# Side-chain replacements in a minibinder against 4-hydroxy-4-methyl-2-oxoglutarate aldolase

The target was 4-hydroxy-4-methyl-2-oxoglutarate aldolase from unclassified Gammaproteobacteria.

Target sequence: MNTPDLSDKYPDKDFLLDFQSYSRIKSMHGQVSTVFCPDDNSLVREMLSEDGQQKILFVDGVKSENVALLGDNLVELAKENNWRGIIVNGRIRDAEIISKMDIAVFALGTCPRKSNKNNSGKKDIELLVDELTIKPNDWIYADINGILLSDSELEI

Starting binder: VSDEEDDAGLTPAERRVRALKRERTRLLAEIRAKAKAVHDADPDNIEEYMRLMNKYYEISQEYIQLK

Predicted complex (target, then binder):
Amino acid sequence: MNTPDLSDKYPDKDFLLDFQSYSRIKSMHGQVSTVFCPDDNSLVREMLSEDGQQKILFVDGVKSENVALLGDNLVELAKENNWRGIIVNGRIRDAEIISKMDIAVFALGTCPRKSNKNNSGKKDIELLVDELTIKPNDWIYADINGILLSDSELEI
Amino acid sequence: VSDEEDDAGLTPAERRVRALKRERTRLLAEIRAKAKAVHDADPDNIEEYMRLMNKYYEISQEYIQLK
């Protein structure tokens, strides 16, 4: 069941727009881990180095256009460590490499500039994205139509 | 309509929510302006950018609690 079908079945669920799919995997769903990343992807690396347990990492870069928060090396790390996929509220790089990878990657766009490495940010926090709250272990359903949010698992 | 007019007749909690929303909007504009300066070699620009991002995180958390 894709996100339009889920939205029809659950018309009160909130959603995020303008995310694009960057890998071979065009859809995913699962529980989310969260990270707040102020132009600094140190904590993204730290989280992706841990066992992902088939969860989705939601990276909140506050829609920054200044740096990329994710490149091919971190996507490979996510694959190695059992992450289902990554959603970046911001920008990524190495899109030509990521496009060939078998793990879901969604982002707002690309940026060639690397991020800072100053251990800034916060892991496992409640995020505020487009006035919507995303809590650790919320459920996310993502495809090329959008990202649907739920605080509980939906019936597919 | 001015920010002062918007606060008229609100409870203290409602005034705080509106103030947080205004401050979040102001901080986002300042963060975007500072982002361009971050790529100068000046470490003071980087520190100020990080300070603004941390403040944005803090007020966003308070907003979540109150809304």
């Amino acid at each position: 069941m894709n996100t339009p079908d889920l939205s029809d079945k659950y018309p009160d669920k909130d959603f995020l727009l303008d995310f694009q799919s960057y890998s071979r995997i065009k859809s995913m769903h699962g529980q989310v881990s969260t990270v707040f990343c102020p132009d600094d992807n140190s904590l993204v690396r730290e989280m992706l180095s841990e066992d992902g347990q088939q969860k989705i990492l939601f990276v909140d870069g506050v829609k920054s256009e200044n740096v990329a928060l994710l490149g091919d090396n971190l996507v490979e790390l996510a694959k190695e460590n059992n992450w289902r996929g990554i959603i970046v509220n911001g920008r990524i790089r190495d899109a030509e490499i990521i496009s060939k990878m078998d793990i879901a990657v969604f982002a707002l766009g690309t940026c060639p500039r690397k991020s800072n490495k100053n251990n800034s940010g916060k892991k496992d926090i409640e995020l505020l994205v487009d006035e919507l709250t995303i809590k650790p272990n919320d459920w996310i359903y993502a495809d090329i139509n959008g990202i649907l949010l739920s605080d509980s698992e939906l019936e597919i | 309509v001015s920010d002062e007019e918007d606060d008229a007749g609100l409870t203290p909690a409602e005034r705080r929510v509106r103030a947080l929303k205004r401050e979040r909007t102001r901080l986002l504009a300042e963060i975007r302006a500072k982002a361009k300066a971050v790529h100068d070699a000046d470490p003071d620009n980087i520190e100020e950018y990080m300070r603004l991002m941390n403040k944005y995180y803090e007020i966003s958390q308070e907003y979540i609690q109150l809304k």

All structures and binding effects described here were predicted from computer models of the interface, and none was measured.

1. R32I was a probable wash for binding. In the binder's first helix, R32 had hydrogen-bonded to the backbone of target V62, whereas isoleucine only grazed target N66. Binder K67 picked up a hydrogen bond to the backbone of target E131. Either the arginine contributed little or that gain offset its loss. The starting design remained the baseline.

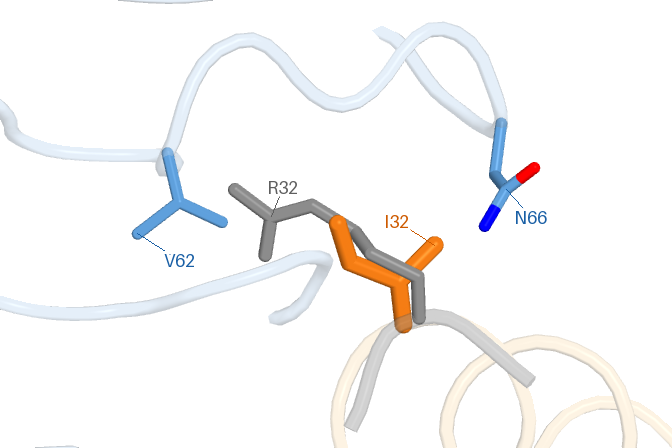
R32I near target V62 and N66, with the old binder laid onto the new pose, the old side chain in gray, the new one in orange and target residues in blue. The close-ups each come from a single predicted structure, whose polar contacts are dashed; only those that persist from model to model count as bonds in the text.

2. R32T+Y57F had a neutral influence on predicted binding. Threonine also gave up the bond to target V62 and just brushed N66, and the K67 bond appeared again. On the second helix, Y57 had packed against target F36, K122 and I125, and phenylalanine kept the latter two, suggesting that the hydroxyl was dispensable. The baseline was unchanged.

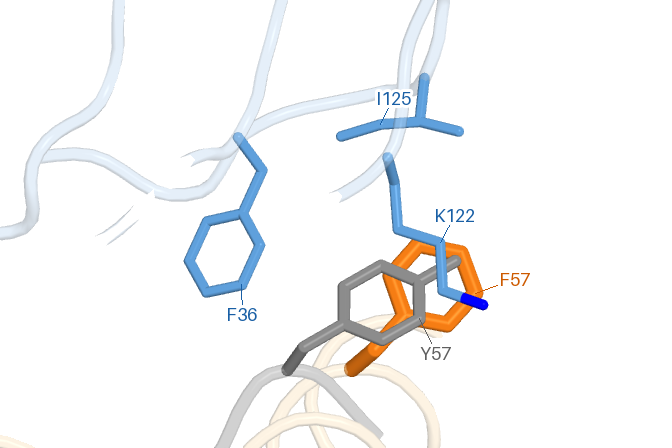
Y57F with target F36, K122 and I125.

3. With I31M+H39P, the binder's predicted affinity rose. I31 had made no steady contact, but the longer, flexible methionine reached target P38, and binder M50 began packing against target S120. In the loop between the helices, proline gave up the hydrogen bond and packing that H39 had made with target R113. The added packing may have outweighed that loss, or proline may have steadied the turn. Both replacements entered the baseline.

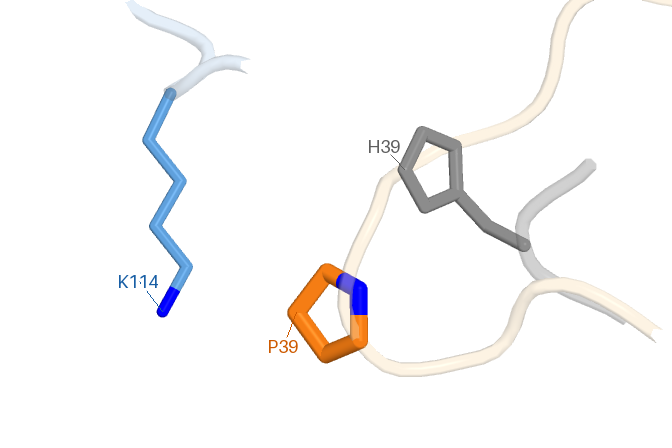
H39P near target K114, with the old binder laid onto the new pose.

4. Carrying R32P, the modelled complex appeared less stable than the baseline. The bond to target V62 disappeared and M50 lost its contact with target S120, although binder R24 gained a salt bridge to target E131. Isoleucine and threonine had shed the same V62 bond without penalty, so the likelier cause was proline itself, which lacks the amide hydrogen needed within a helix. The variant was dropped.

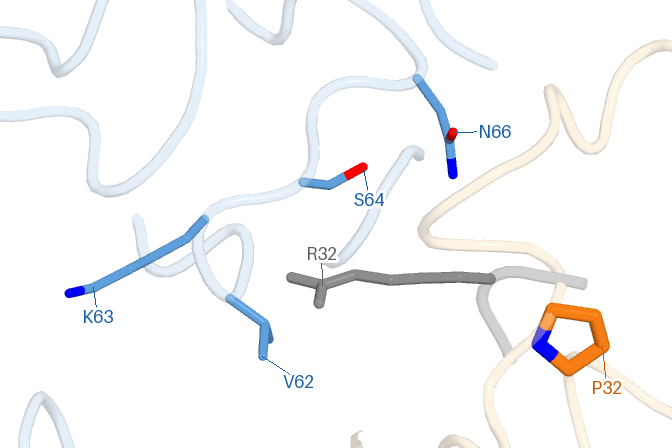
R32P with target V62, K63, S64 and N66.

5. Once R32D was introduced, the binder was predicted to hold the target more tightly. Aspartate traded arginine's bond to the backbone of target V62 for a hydrogen bond to target N66. A short carboxylate is a good acceptor for an asparagine amide, which plausibly explains why it helped where isoleucine and threonine had merely grazed that residue. D32 joined the baseline.

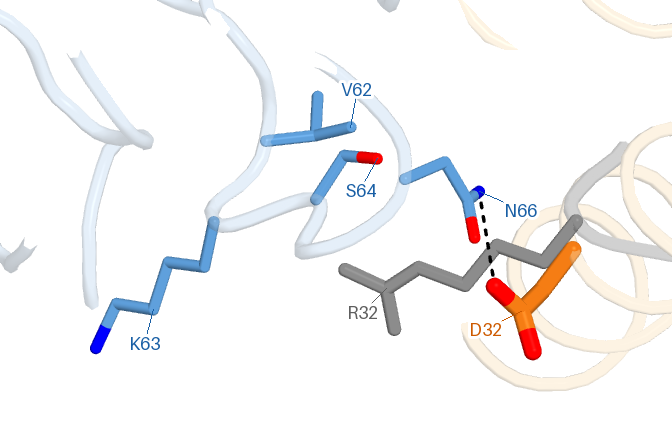
R32D with target V62, K63, S64 and N66.

6. D32I+Y57D was a probable impairment. Isoleucine could not keep the hydrogen bond to target N66. Aspartate at binder position 57 formed a salt bridge with target K122 but lost the tyrosine's packing against I125. An exposed ion pair may be poor compensation for an aromatic surface, though either replacement could have caused the decline. Neither was kept.

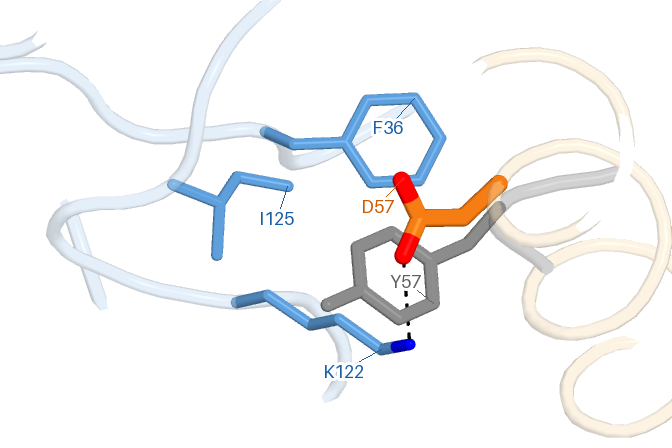
Y57D with target F36, K122 and I125.

7. A35M+S60N left predicted binding about where it was. Binder A35 had scarcely reached target D39 and N66, and methionine packed against both, while asparagine at position 60 lay against target L128 as serine had. Binder Y49 gained packing and a hydrogen bond with target D39, and R24 a salt bridge with target E131. These extra contacts brought no net benefit, and the baseline stood.

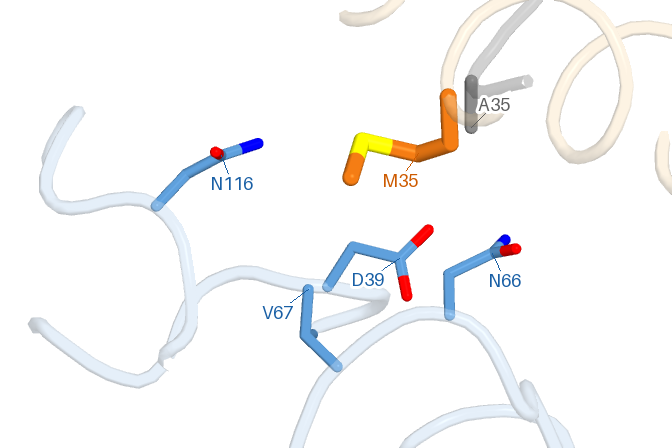
A35M with target D39, N66, V67 and N116.

8. With Y57A+I64L, computed affinity fell sharply. Alanine touched target F36 and K122 but lost the tyrosine's contact with I125. Binder I64 had packed against E126, L128 and T133 on the target's strands, and leucine, branching farther from the backbone, lost L128. Both replacements thus withdrew packing from an aliphatic target residue, a likely reason for the drop, and both were discarded.

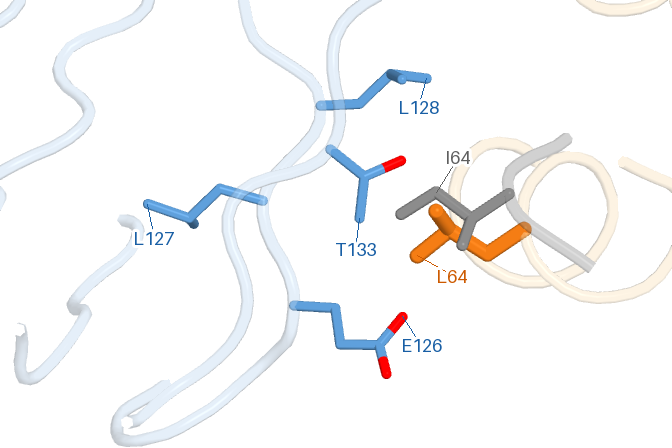
I64L with target E126, L127, L128 and T133.

9. Carrying A35M+Y57F, the complex was predicted to be more stable than the baseline. Methionine again packed against target D39 and N66, and binder Y49 again engaged D39. Phenylalanine kept the tyrosine's contacts with target K122 and I125 and added F36, a largely nonpolar setting that suits a plain ring. Each replacement had previously appeared in a neutral pair, so neither could be credited alone. Both were carried forward.

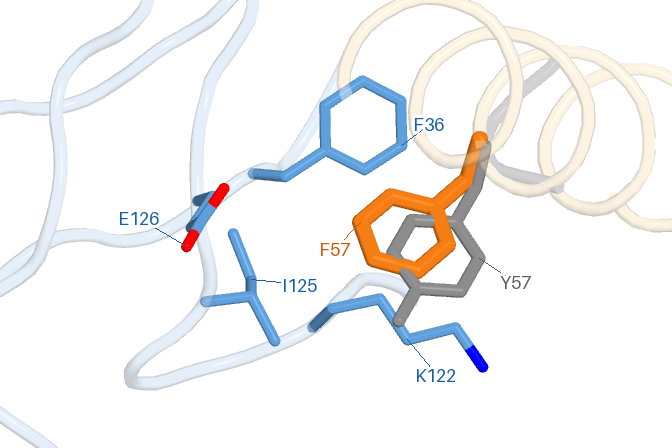
Y57F with target F36, K122, I125 and E126.

10. Once I46F+M53I+S60Y was introduced, the binder was predicted to bind far more loosely. The model could not place it reliably, so there were no new contacts to interpret. In the baseline's second helix, I46 had grazed target N118, M53 had fitted against F36, P38, S120 and G121, and S60 had sat against L128. Added rings or a stiffer, branched residue at 53 may have spoiled that fit. The baseline was retained.

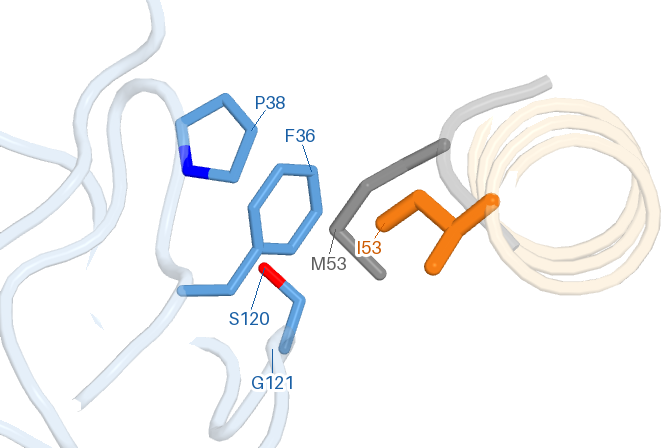
M53I with target F36, P38, S120 and G121.

11. Y49V+S60F was probably a severe impairment, again with no trustworthy binding pose. Binder Y49 had hydrogen-bonded to target D39 and the backbone of P38, which valine has neither the reach nor the hydroxyl to do. This was also another ring at position 60, hinting at limited room beside target L128, although the two effects could not be separated. The variant was set aside.

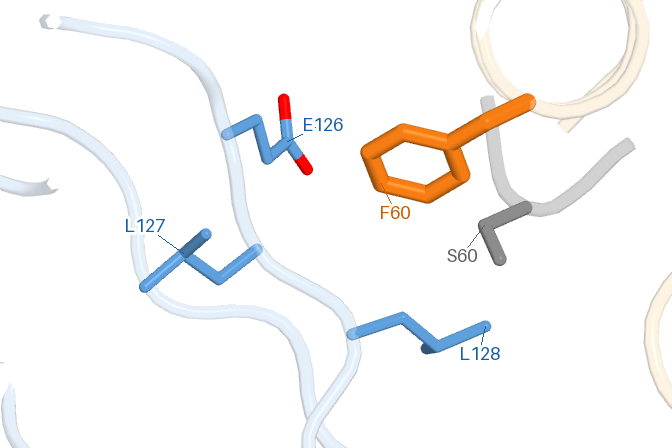
S60F with target E126, L127 and L128.

12. R24Y+S60G strongly disfavored binding in the model. Tyrosine still packed against target L128, as R24 had, while glycine nearly lost the serine's contact with that residue. So small a change in contacts hardly explained the size of the drop. Glycine may have loosened the second helix, or the arginine's charge may have mattered near target E131. The baseline did not change.

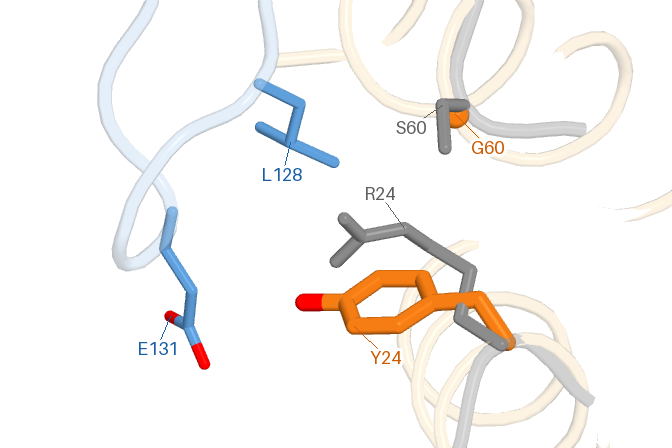
R24Y+S60G with target L128 and E131.

13. With M53F+I64L, predicted affinity fell steeply, and no dependable pose emerged. A rigid ring may not fit where M53 had lain against target F36, P38, S120 and G121. However, I64L had already featured in a large decline, when it lost contact with target L128, so the phenylalanine could not be singled out. Neither replacement was adopted.

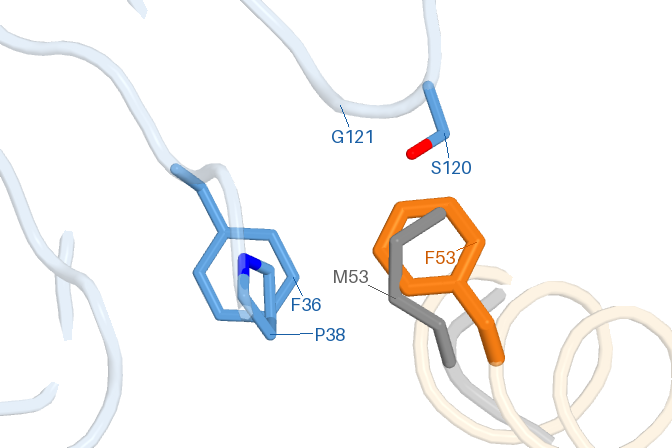
M53F with target F36, P38, S120 and G121.

14. Carrying M53S alone, the modelled complex appeared less stable than the baseline. Serine made only glancing contact with target F36 and P38 and none with S120 or G121. This isolated a contribution from the methionine, most likely the filling of space against that patch of the target. M53 stayed.

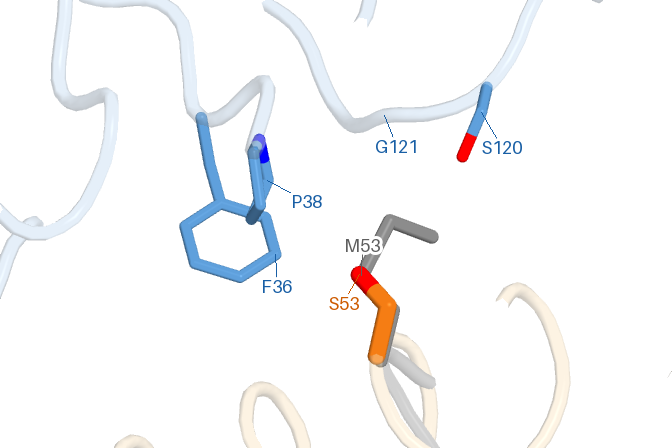
M53S with target F36, P38, S120 and G121.

15. Once R15K+D40Q+Y63I was introduced, the binder was expected to bind more tightly. Position 15 made no steady target contact before or after. In the binder's loop, glutamine just reached target R113, which D40 had not. Isoleucine at 63 kept the packing against target L128 but gave up the tyrosine's hydrogen bond to E131. A compact aliphatic group may suit that leucine, but the contacts offered no clear explanation for the gain. All three replacements entered the baseline.

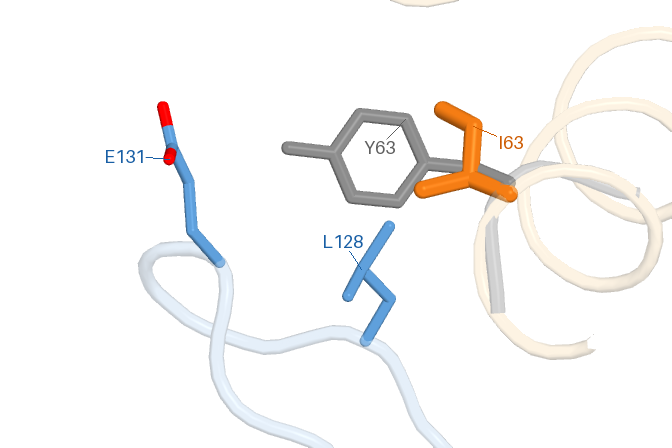
Y63I with target L128 and E131.

16. V17I+K34I+M53S was a probable wash. Binder positions 17 and 34 had no steady target contact in either form, and serine again reduced the packing at 53 to light touches, here on target F36, P38 and S120. M53S alone had been unfavorable, so the isoleucines or the updated baseline may have compensated, though the contacts did not show how. The baseline was kept.

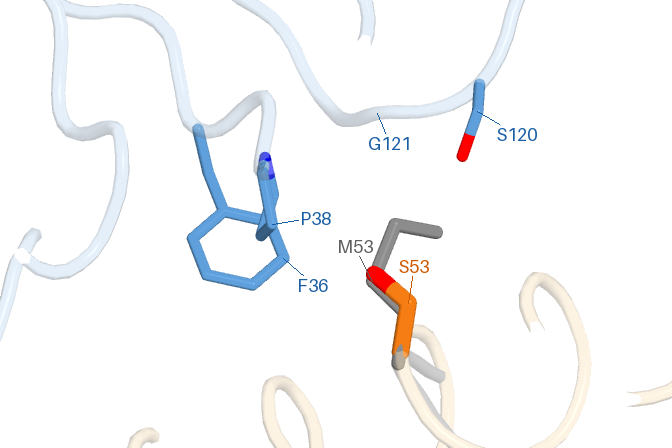
M53S with target F36, P38, S120 and G121.

17. M35G+K67R made little difference to predicted binding. Glycine lost most of the methionine's packing against target D39 and N66, and binder Y49 lost its bond to the backbone of target P38. At the binder's C-terminus, arginine kept the lysine's bond to the backbone of target E131 and added one to T133. Gain and loss may have cancelled, and the variant was not carried forward.

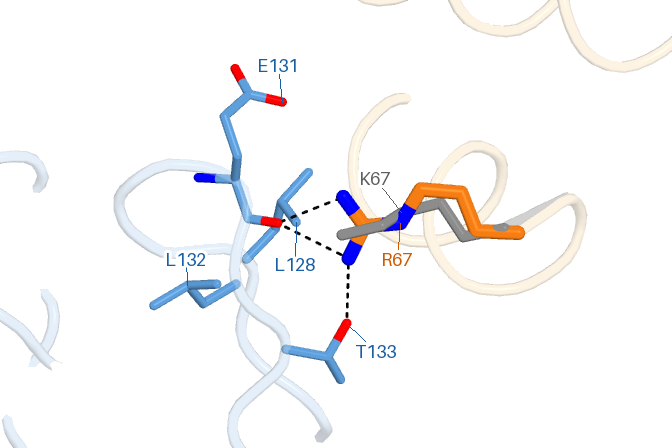
K67R with target L128, E131, L132 and T133.

18. With M35L+I46T+Y49F, computed affinity fell. Leucine preserved the packing against target D39 and N66, and threonine grazed target N118 much as isoleucine had. The clearest change was at binder position 49, where phenylalanine rested on target P38 but lost the hydrogen bonds to its backbone and to D39. The missing hydroxyl was the likeliest cause, although it was not tested alone. The baseline stood.

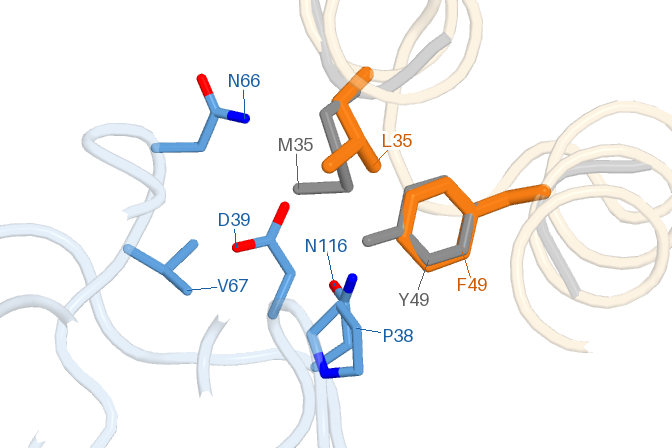
M35L+Y49F with target P38, D39, N66, V67 and N116.

19. Carrying R24F+L28F+Y49A, the predicted complex was far less stable than the baseline. The phenylalanines at 24 and 28 kept the packing against target L128 and V62, respectively, but the arginine's bond to the L128 backbone was lost. Alanine at 49 lost hold of target P38 and D39, and binder M35 slipped off target N66. New packing of binder K36 on N66 and I64 on target L127 apparently could not make up for these losses. The variant was dropped.

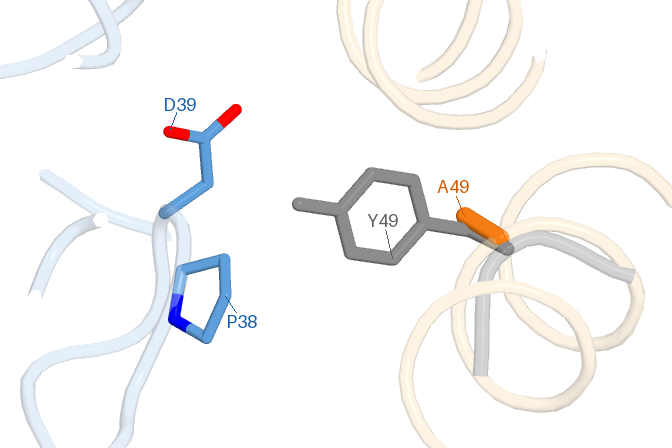
Y49A with target P38 and D39.

The best design was therefore variant 15, which carried R15K+I31M+R32D+A35M+H39P+D40Q+Y57F+Y63I relative to the start. Its interface was modelled with confidence, and its predicted binding was far better than that of the starting binder.

Final binder: VSDEEDDAGLTPAEKRVRALKRERTRLLAEMDAKMKAVPQADPDNIEEYMRLMNKYFEISQEIIQLK

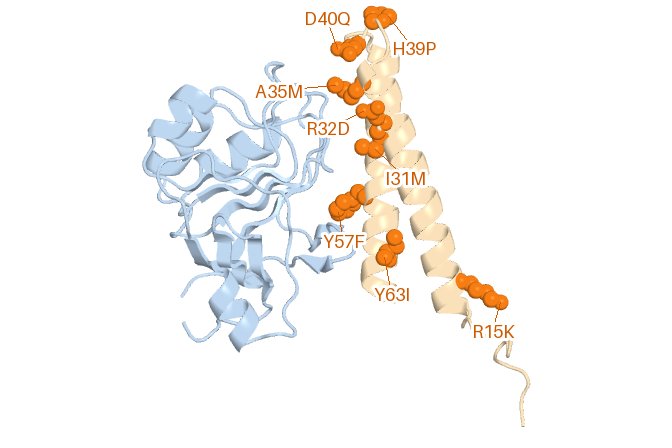
The whole final complex, with the target in pale blue, the binder in pale orange and the side chains that differ from the start as orange spheres.

Around target P38, D39 and N66, the predictions favored specific hydrogen bonds surrounded by flexible packing. The clearest single gain came from an acceptor for N66, aspartate at binder position 32. Tyrosine at 49 bonded to D39 and the P38 backbone, and every variant that replaced it fared worse, though always alongside other changes. Methionines at binder positions 31, 35 and 53 supplied the packing, with M35 and M53 each dispensable in one combination.

Along the target's strands, the predictions favored an aromatic ring at binder position 57 against F36, K122 and I125, with no need for a hydroxyl. Target L128 was best served by isoleucines at 63 and 64, a small polar residue at 60, and arginine at 24, which also bonded to its backbone. Proline at 32 is best avoided and, on the less direct evidence of combined replacements, so are rings at 24, 53 or 60, glycine at 60, alanine or aspartate at 57, and leucine at 64.